Side-chain swaps in a nanobody against a Paenibacillus LpdD-like protein

The target was an LpdD-like chaperone-like domain-containing protein from Paenibacillus, possibly a single domain of it. The site lay across two helices, the neighbouring loops and the end of the chain.

Target sequence: MNPEEIELTAMPVGCDLLLVISGGVRHIGAASTAYLNGERVEVQTSAVPHHKEHTISEDICIRVAEALNRTVTVVMGIHYDDLTKEGIKEVVEIVNNKVIQYLAQQM

Starting binder, a 116-residue nanobody (VHH): QLQLVESGGGLVQAGGSLRLSCTASGSAFKMGWFRQGPGKEREFVAVILVRRGSTYYVDSVKGRFTISRDNAKNTLYLQMNSLKSEDTAVYYCAAAVDPREKVSYWGKGTRVTVSS

Residues are numbered sequentially along each chain, not by an antibody scheme. All structures and binding effects were computed rather than measured, and may be mistaken.

In the starting model, binder F34, F44, V47, K102 and V103 surrounded the target's last residue, M107. Binder L49, R52, S54 and Y56 gathered around target E66, on a helix, and binder P99 lay against target N69 in the following loop. Each variant was made from the current lead, initially the starting design, and its swaps were kept only where stated.

1. In silico, the K102->S variant's affinity declined sharply relative to the current lead. This CDR3 lysine had rested against target Q106 and M107, and with serine the binder could not be placed reliably. Serine was probably too short to reach the end of the target chain.

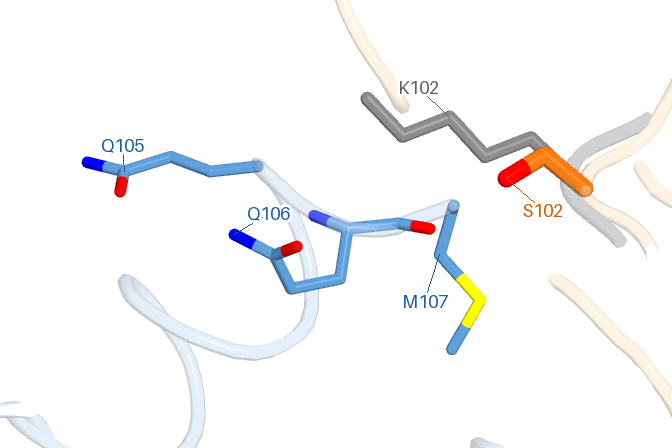
K102->S laid onto the earlier pose near target Q105, Q106 and M107, with the old side chain gray, the new one orange and target residues blue. Only one of the repeated predictions is pictured each time, with dashes for its possible hydrogen bonds; some don't hold up in repeat predictions, and the text doesn't count them.

2. Carrying P99->Y, the modelled complex appeared far less stable than the current lead. The proline had contacted target N69, and the variant had no well-defined binding mode. Proline's rigid backbone may have shaped CDR3, or tyrosine may have been too bulky.

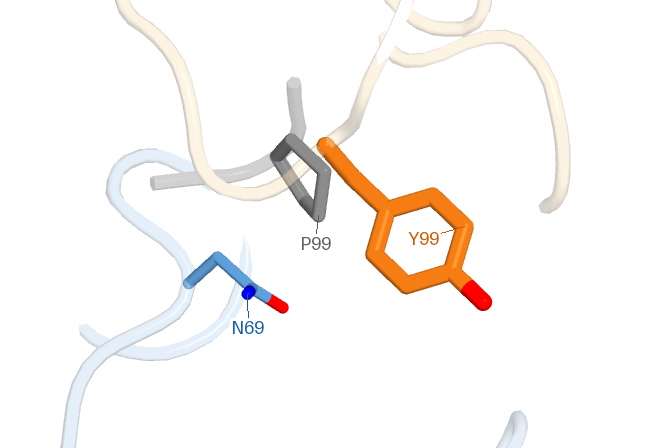
P99->Y laid onto the earlier pose, beside target N69.

3. With V47->T + R100->Q in the binder, predicted binding worsened greatly. V47 had lain against target M107, while R100 only grazed target L68, N69 and R70. No dependable complex emerged. A hydroxyl beside the nonpolar methionine was a plausible cost, but neither swap was tested alone.

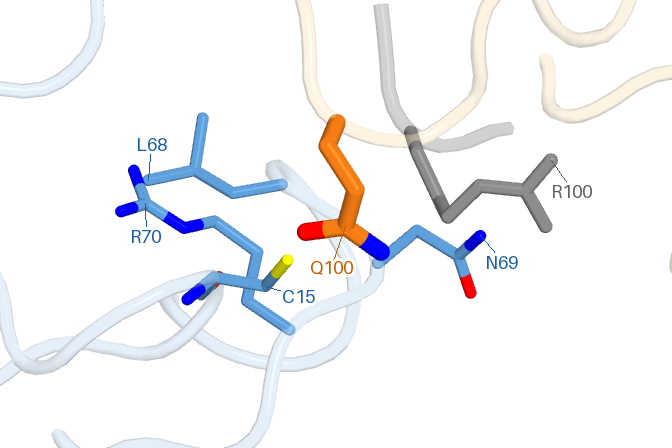
R100->Q with target C15, L68, N69 and R70.

4. The L49->Y mutant was predicted to bind about as well as the current lead. This CDR2 position traded contact with target E66 for packing on A67, L68 and N69 and a hydrogen bond to the A67 backbone. Elsewhere, binder R52 reached target L36 but lost its bond to the E39 backbone, binder Y56 replaced V47 against target M107, and binder F44 left target A104. Gains and losses apparently cancelled.

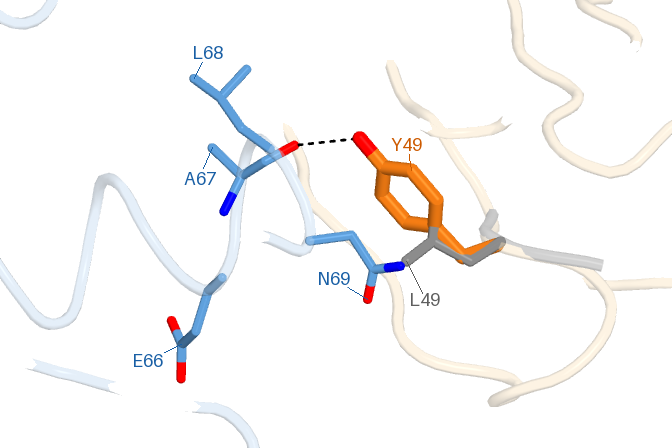
L49->Y with target E66, A67, L68 and N69, the old binder laid onto the new pose.

5. The computed affinity of the R51->T + S54->T variant came out behind that of the current lead. In CDR2, R51 had made no lasting contact, whereas S54 had hydrogen-bonded to target E66. The variant's placement was uncertain. Threonine's extra methyl may have disturbed that bond, although the lost positive charge could also have mattered.

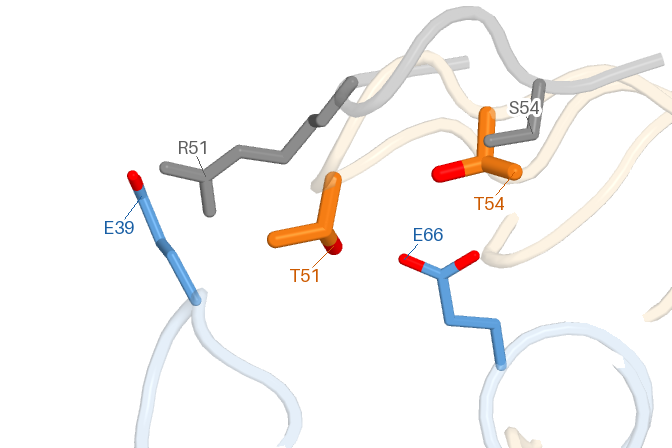
R51->T + S54->T with target E39 and E66.

6. With S54->N, binding was expected to decrease relative to the current lead. The serine's hydrogen bond to target E66 gave way to an unresolved interface. Asparagine can also donate hydrogen bonds, but its longer side chain perhaps put the donor out of position.

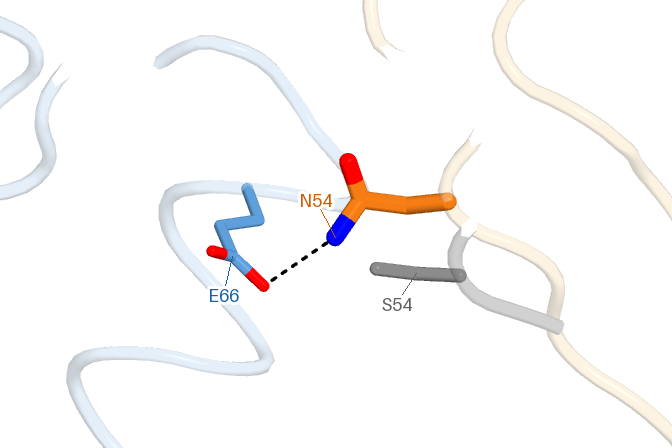
S54->N beside target E66.

7. In silico, the R52->M variant's affinity fell below that of the current lead. This CDR2 arginine had formed a salt bridge with target E66 and a hydrogen bond to the target E39 backbone. Methionine is long but can supply neither interaction, which probably explained why the variant found no convincing fit.

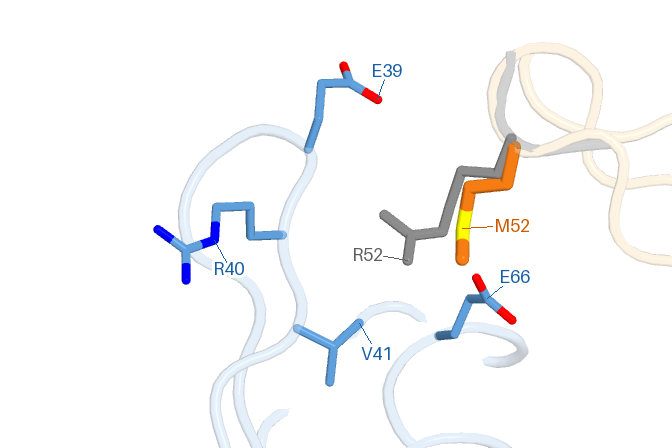
R52->M laid onto the earlier pose, with target E39, R40, V41 and E66.

8. Carrying Y56->N + P99->R, the modelled complex looked much less stable than the current lead. Y56 had hydrogen-bonded to target E66 and covered A67 and L103, and P99 had met target N69. The new contacts could not be assigned. Losing the aromatic surface, the proline's rigidity or both could have been responsible.

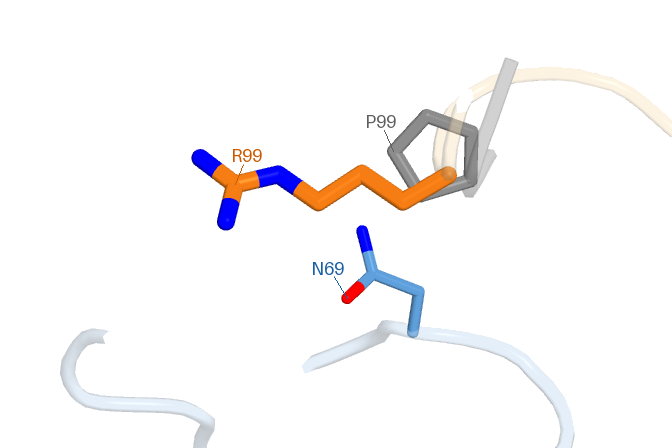
P99->R laid onto the earlier pose, beside target N69.

9. Predicted binding worsened with S54->T + K102->R in the binder. The original residues had engaged target E66 and the Q106–M107 end, respectively, and the variant's orientation was unclear. The swaps preserved a hydroxyl and a positive charge, suggesting that shape mattered at one or both positions.

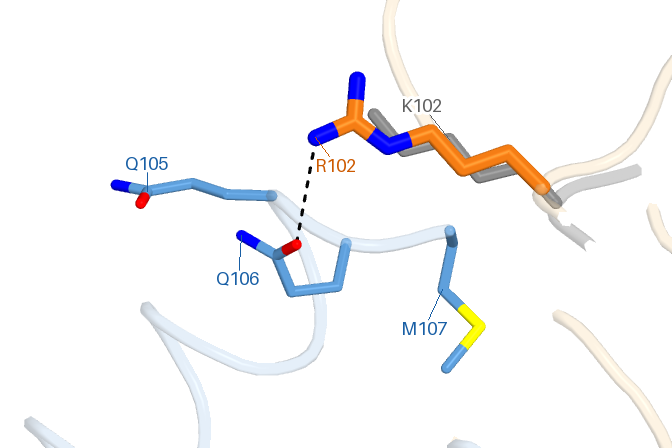
K102->R with target Q105, Q106 and M107.

10. The S54->F mutant was predicted to bind far less avidly than the current lead. It lacked the hydroxyl that had bonded to target E66 and yielded no trustworthy arrangement. A large nonpolar ring beside a carboxylate would plausibly cost more than the polar replacements tried earlier.

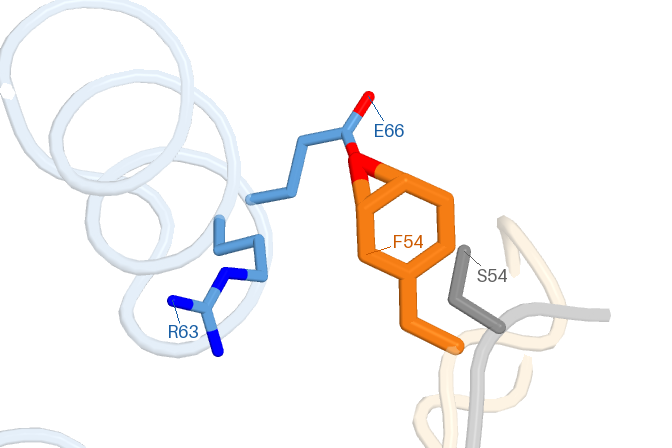
S54->F with target R63 and E66.

11. Set against the current lead, the computed affinity of the K102->L variant came out far behind. Lysine's packing on target Q106 and M107 was replaced by an ill-defined interface. As serine had fared similarly, nonpolar bulk seemed no substitute for lysine's reach or charge.

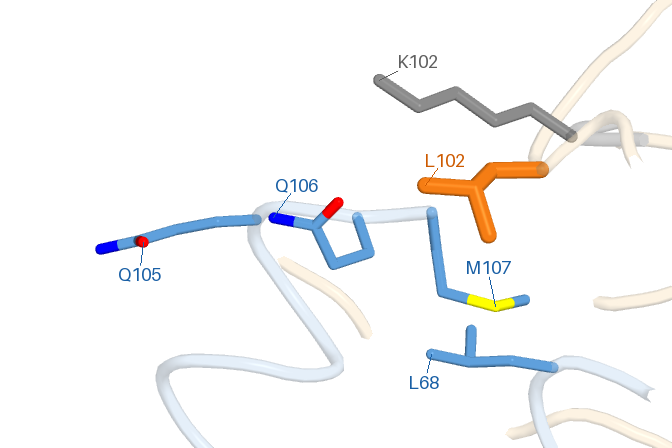
K102->L with target L68, Q105, Q106 and M107.

12. With F29->Y + R51->K, binding was expected to increase over the current lead. Where R51 had lacked a steady partner, K51 packed against target E39 and formed a salt bridge with it. In CDR1, F29 had brushed target N69, and Y29 only brushed E66 and N69. Binder Y56 also gained contact with target M107. The salt bridge was the most visible change, but the swaps were not separated. Both were carried forward.

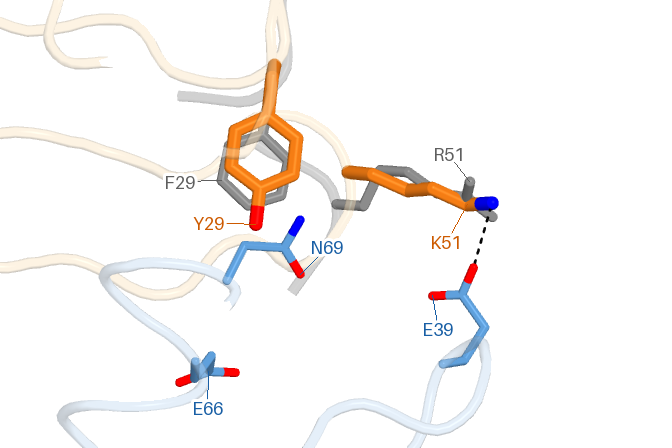
F29->Y + R51->K with target E39, E66 and N69.

13. In silico, the V103->M variant's affinity was on par with the current lead. The CDR3 valine had only skimmed target M107 in that lead, and the longer methionine packed against it. Binder Y56 lost its own contact with M107, possibly offsetting the gain.

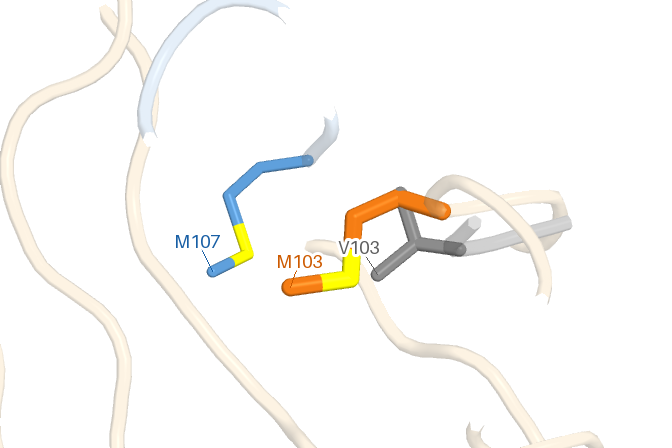
V103->M beside target M107.

14. Carrying V47->F, the modelled complex appeared more stable than the current lead. At the base of CDR2, valine had contacted only target M107, whereas phenylalanine spanned A67 and M107. Binder Y29 and K30 gained hydrogen bonds to the backbones of target E66 and A67, respectively, and binder L49 reached A67, although binder Y56 lost its E66 bond and M107 contact. The ring probably filled a nonpolar gap between the two halves of the site. The swap was kept.

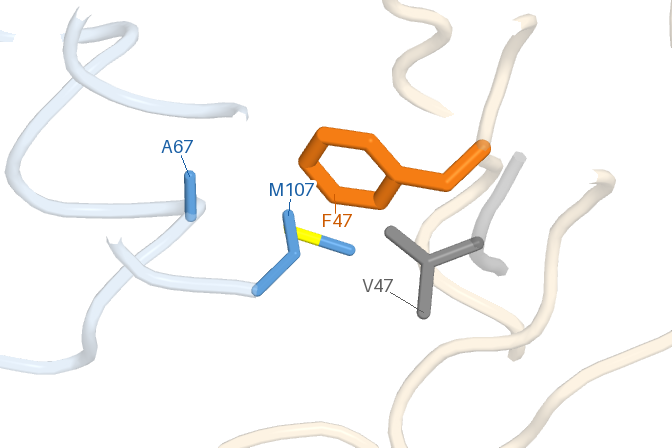
V47->F with target A67 and M107.

15. With Y29->L + Y56->N in the binder, predicted binding worsened severely. Y29 had bonded to the target E66 backbone. Y56 had bonded to the target R63 backbone while lying across R63, A67, I100 and L103. The variant could not be positioned with confidence. Leucine has no hydroxyl and asparagine no broad ring, so either swap could have contributed.

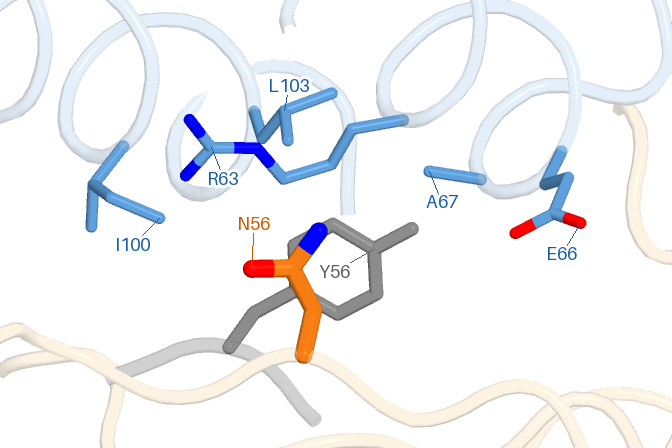
Y56->N with target R63, E66, A67, I100 and L103.

16. The V103->M mutant, now made with F47 present, was predicted to bind more avidly than the current lead. Methionine again turned a glancing contact with target M107 into packing. Binder F44 left M107, and the backbones of binder T55 and R100 lost hydrogen bonds to target R63 and R70, respectively. F47 and M103 may have enclosed M107 better together, though the contacts did not fully explain the gain. The swap was carried forward.

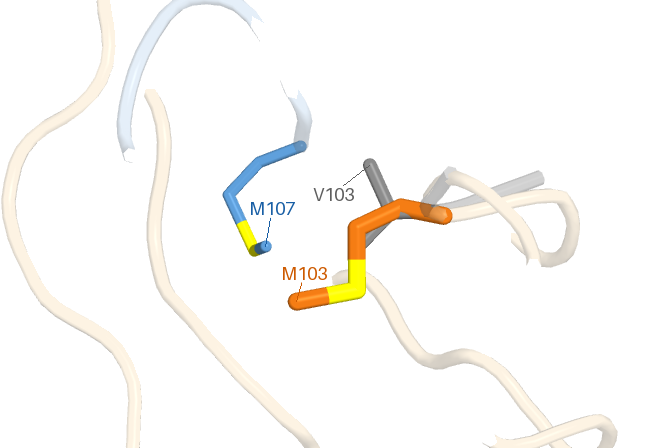
V103->M with target M107.

17. The computed affinity of the F47->Y variant came out far behind that of the current lead. Tyrosine still lay against target A67 and M107, but binder Y56 lost its packing on A67, as did binder D59 on target N97. These modest changes hardly accounted for so large a drop. The added hydroxyl may have been buried without a partner.

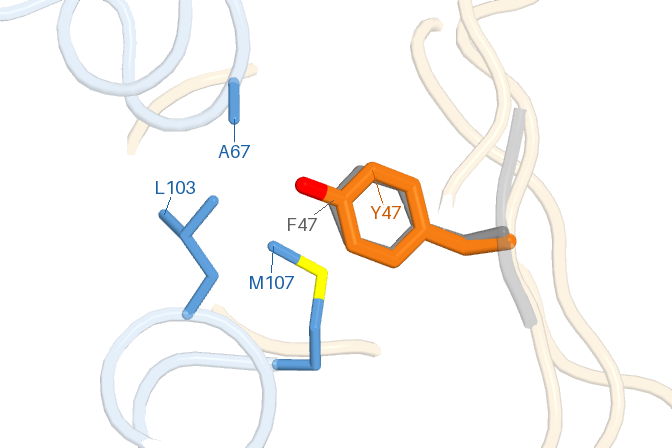
F47->Y with target A67, L103 and M107.

18. With Y29->R, binding was expected to decrease relative to the current lead. Tyrosine's bond to the target E66 backbone disappeared, and arginine found no stable partner. Binder K30 and R100 also lost bonds to the backbones of target A67 and N69. New contacts from binder F44, Y56 and R100 to target M107, E66 and N69, respectively, apparently did not compensate.

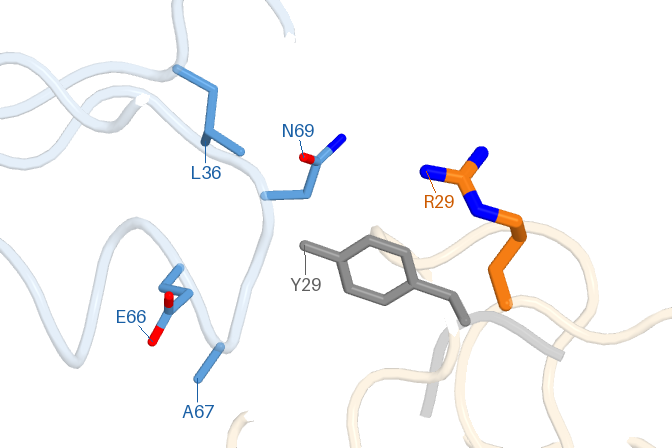
Y29->R with target L36, E66, A67 and N69.

The best design overall was variant 16, which carried F29->Y + V47->F + R51->K + V103->M. It was predicted to bind far better than the starting design, and its interface was modelled with confidence.

Final sequence: QLQLVESGGGLVQAGGSLRLSCTASGSAYKMGWFRQGPGKEREFVAFILVKRGSTYYVDSVKGRFTISRDNAKNTLYLQMNSLKSEDTAVYYCAAAVDPREKMSYWGKGTRVTVSS

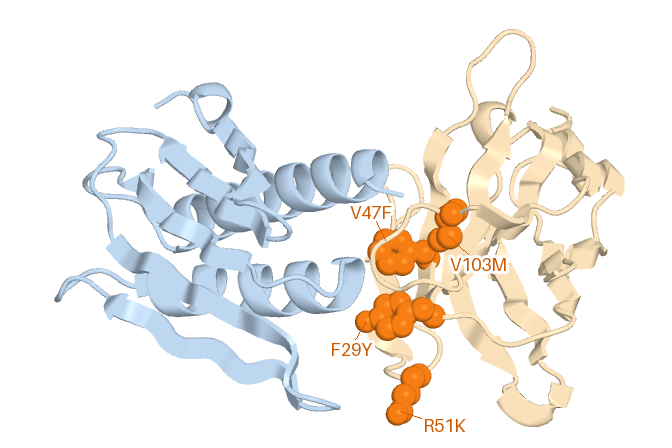
The final complex, with the target pale blue, the binder pale orange and side chains that differ from the start shown as orange spheres.

The predictions favored a binder that met this target with a nonpolar cradle and an adjoining polar cluster. The cradle held target M107 between binder F34, F47, M103 and the long side chains of K30 and K102, with F44 against nearby target A104. Phenylalanine was preferred at position 47, where it also reached target A67, and methionine at 103 helped only once that ring was present. In the polar cluster, the models favored positive charges and hydrogen-bond donors facing target E39 and E66: arginine at binder position 52, a small serine at 54 and tyrosine at 29, along with lysine at 51, which was introduced only together with that tyrosine. Binder Y56 laid an aromatic ring across both target helices, and P99 sat against target N69.

The predictions argued against adding a hydroxyl to F47, enlarging S54, removing the charge of R52, or substituting arginine for Y29, tyrosine for P99, or serine or leucine for K102. Asparagine at 56 appeared only in paired swaps, both predicted to bind far more weakly.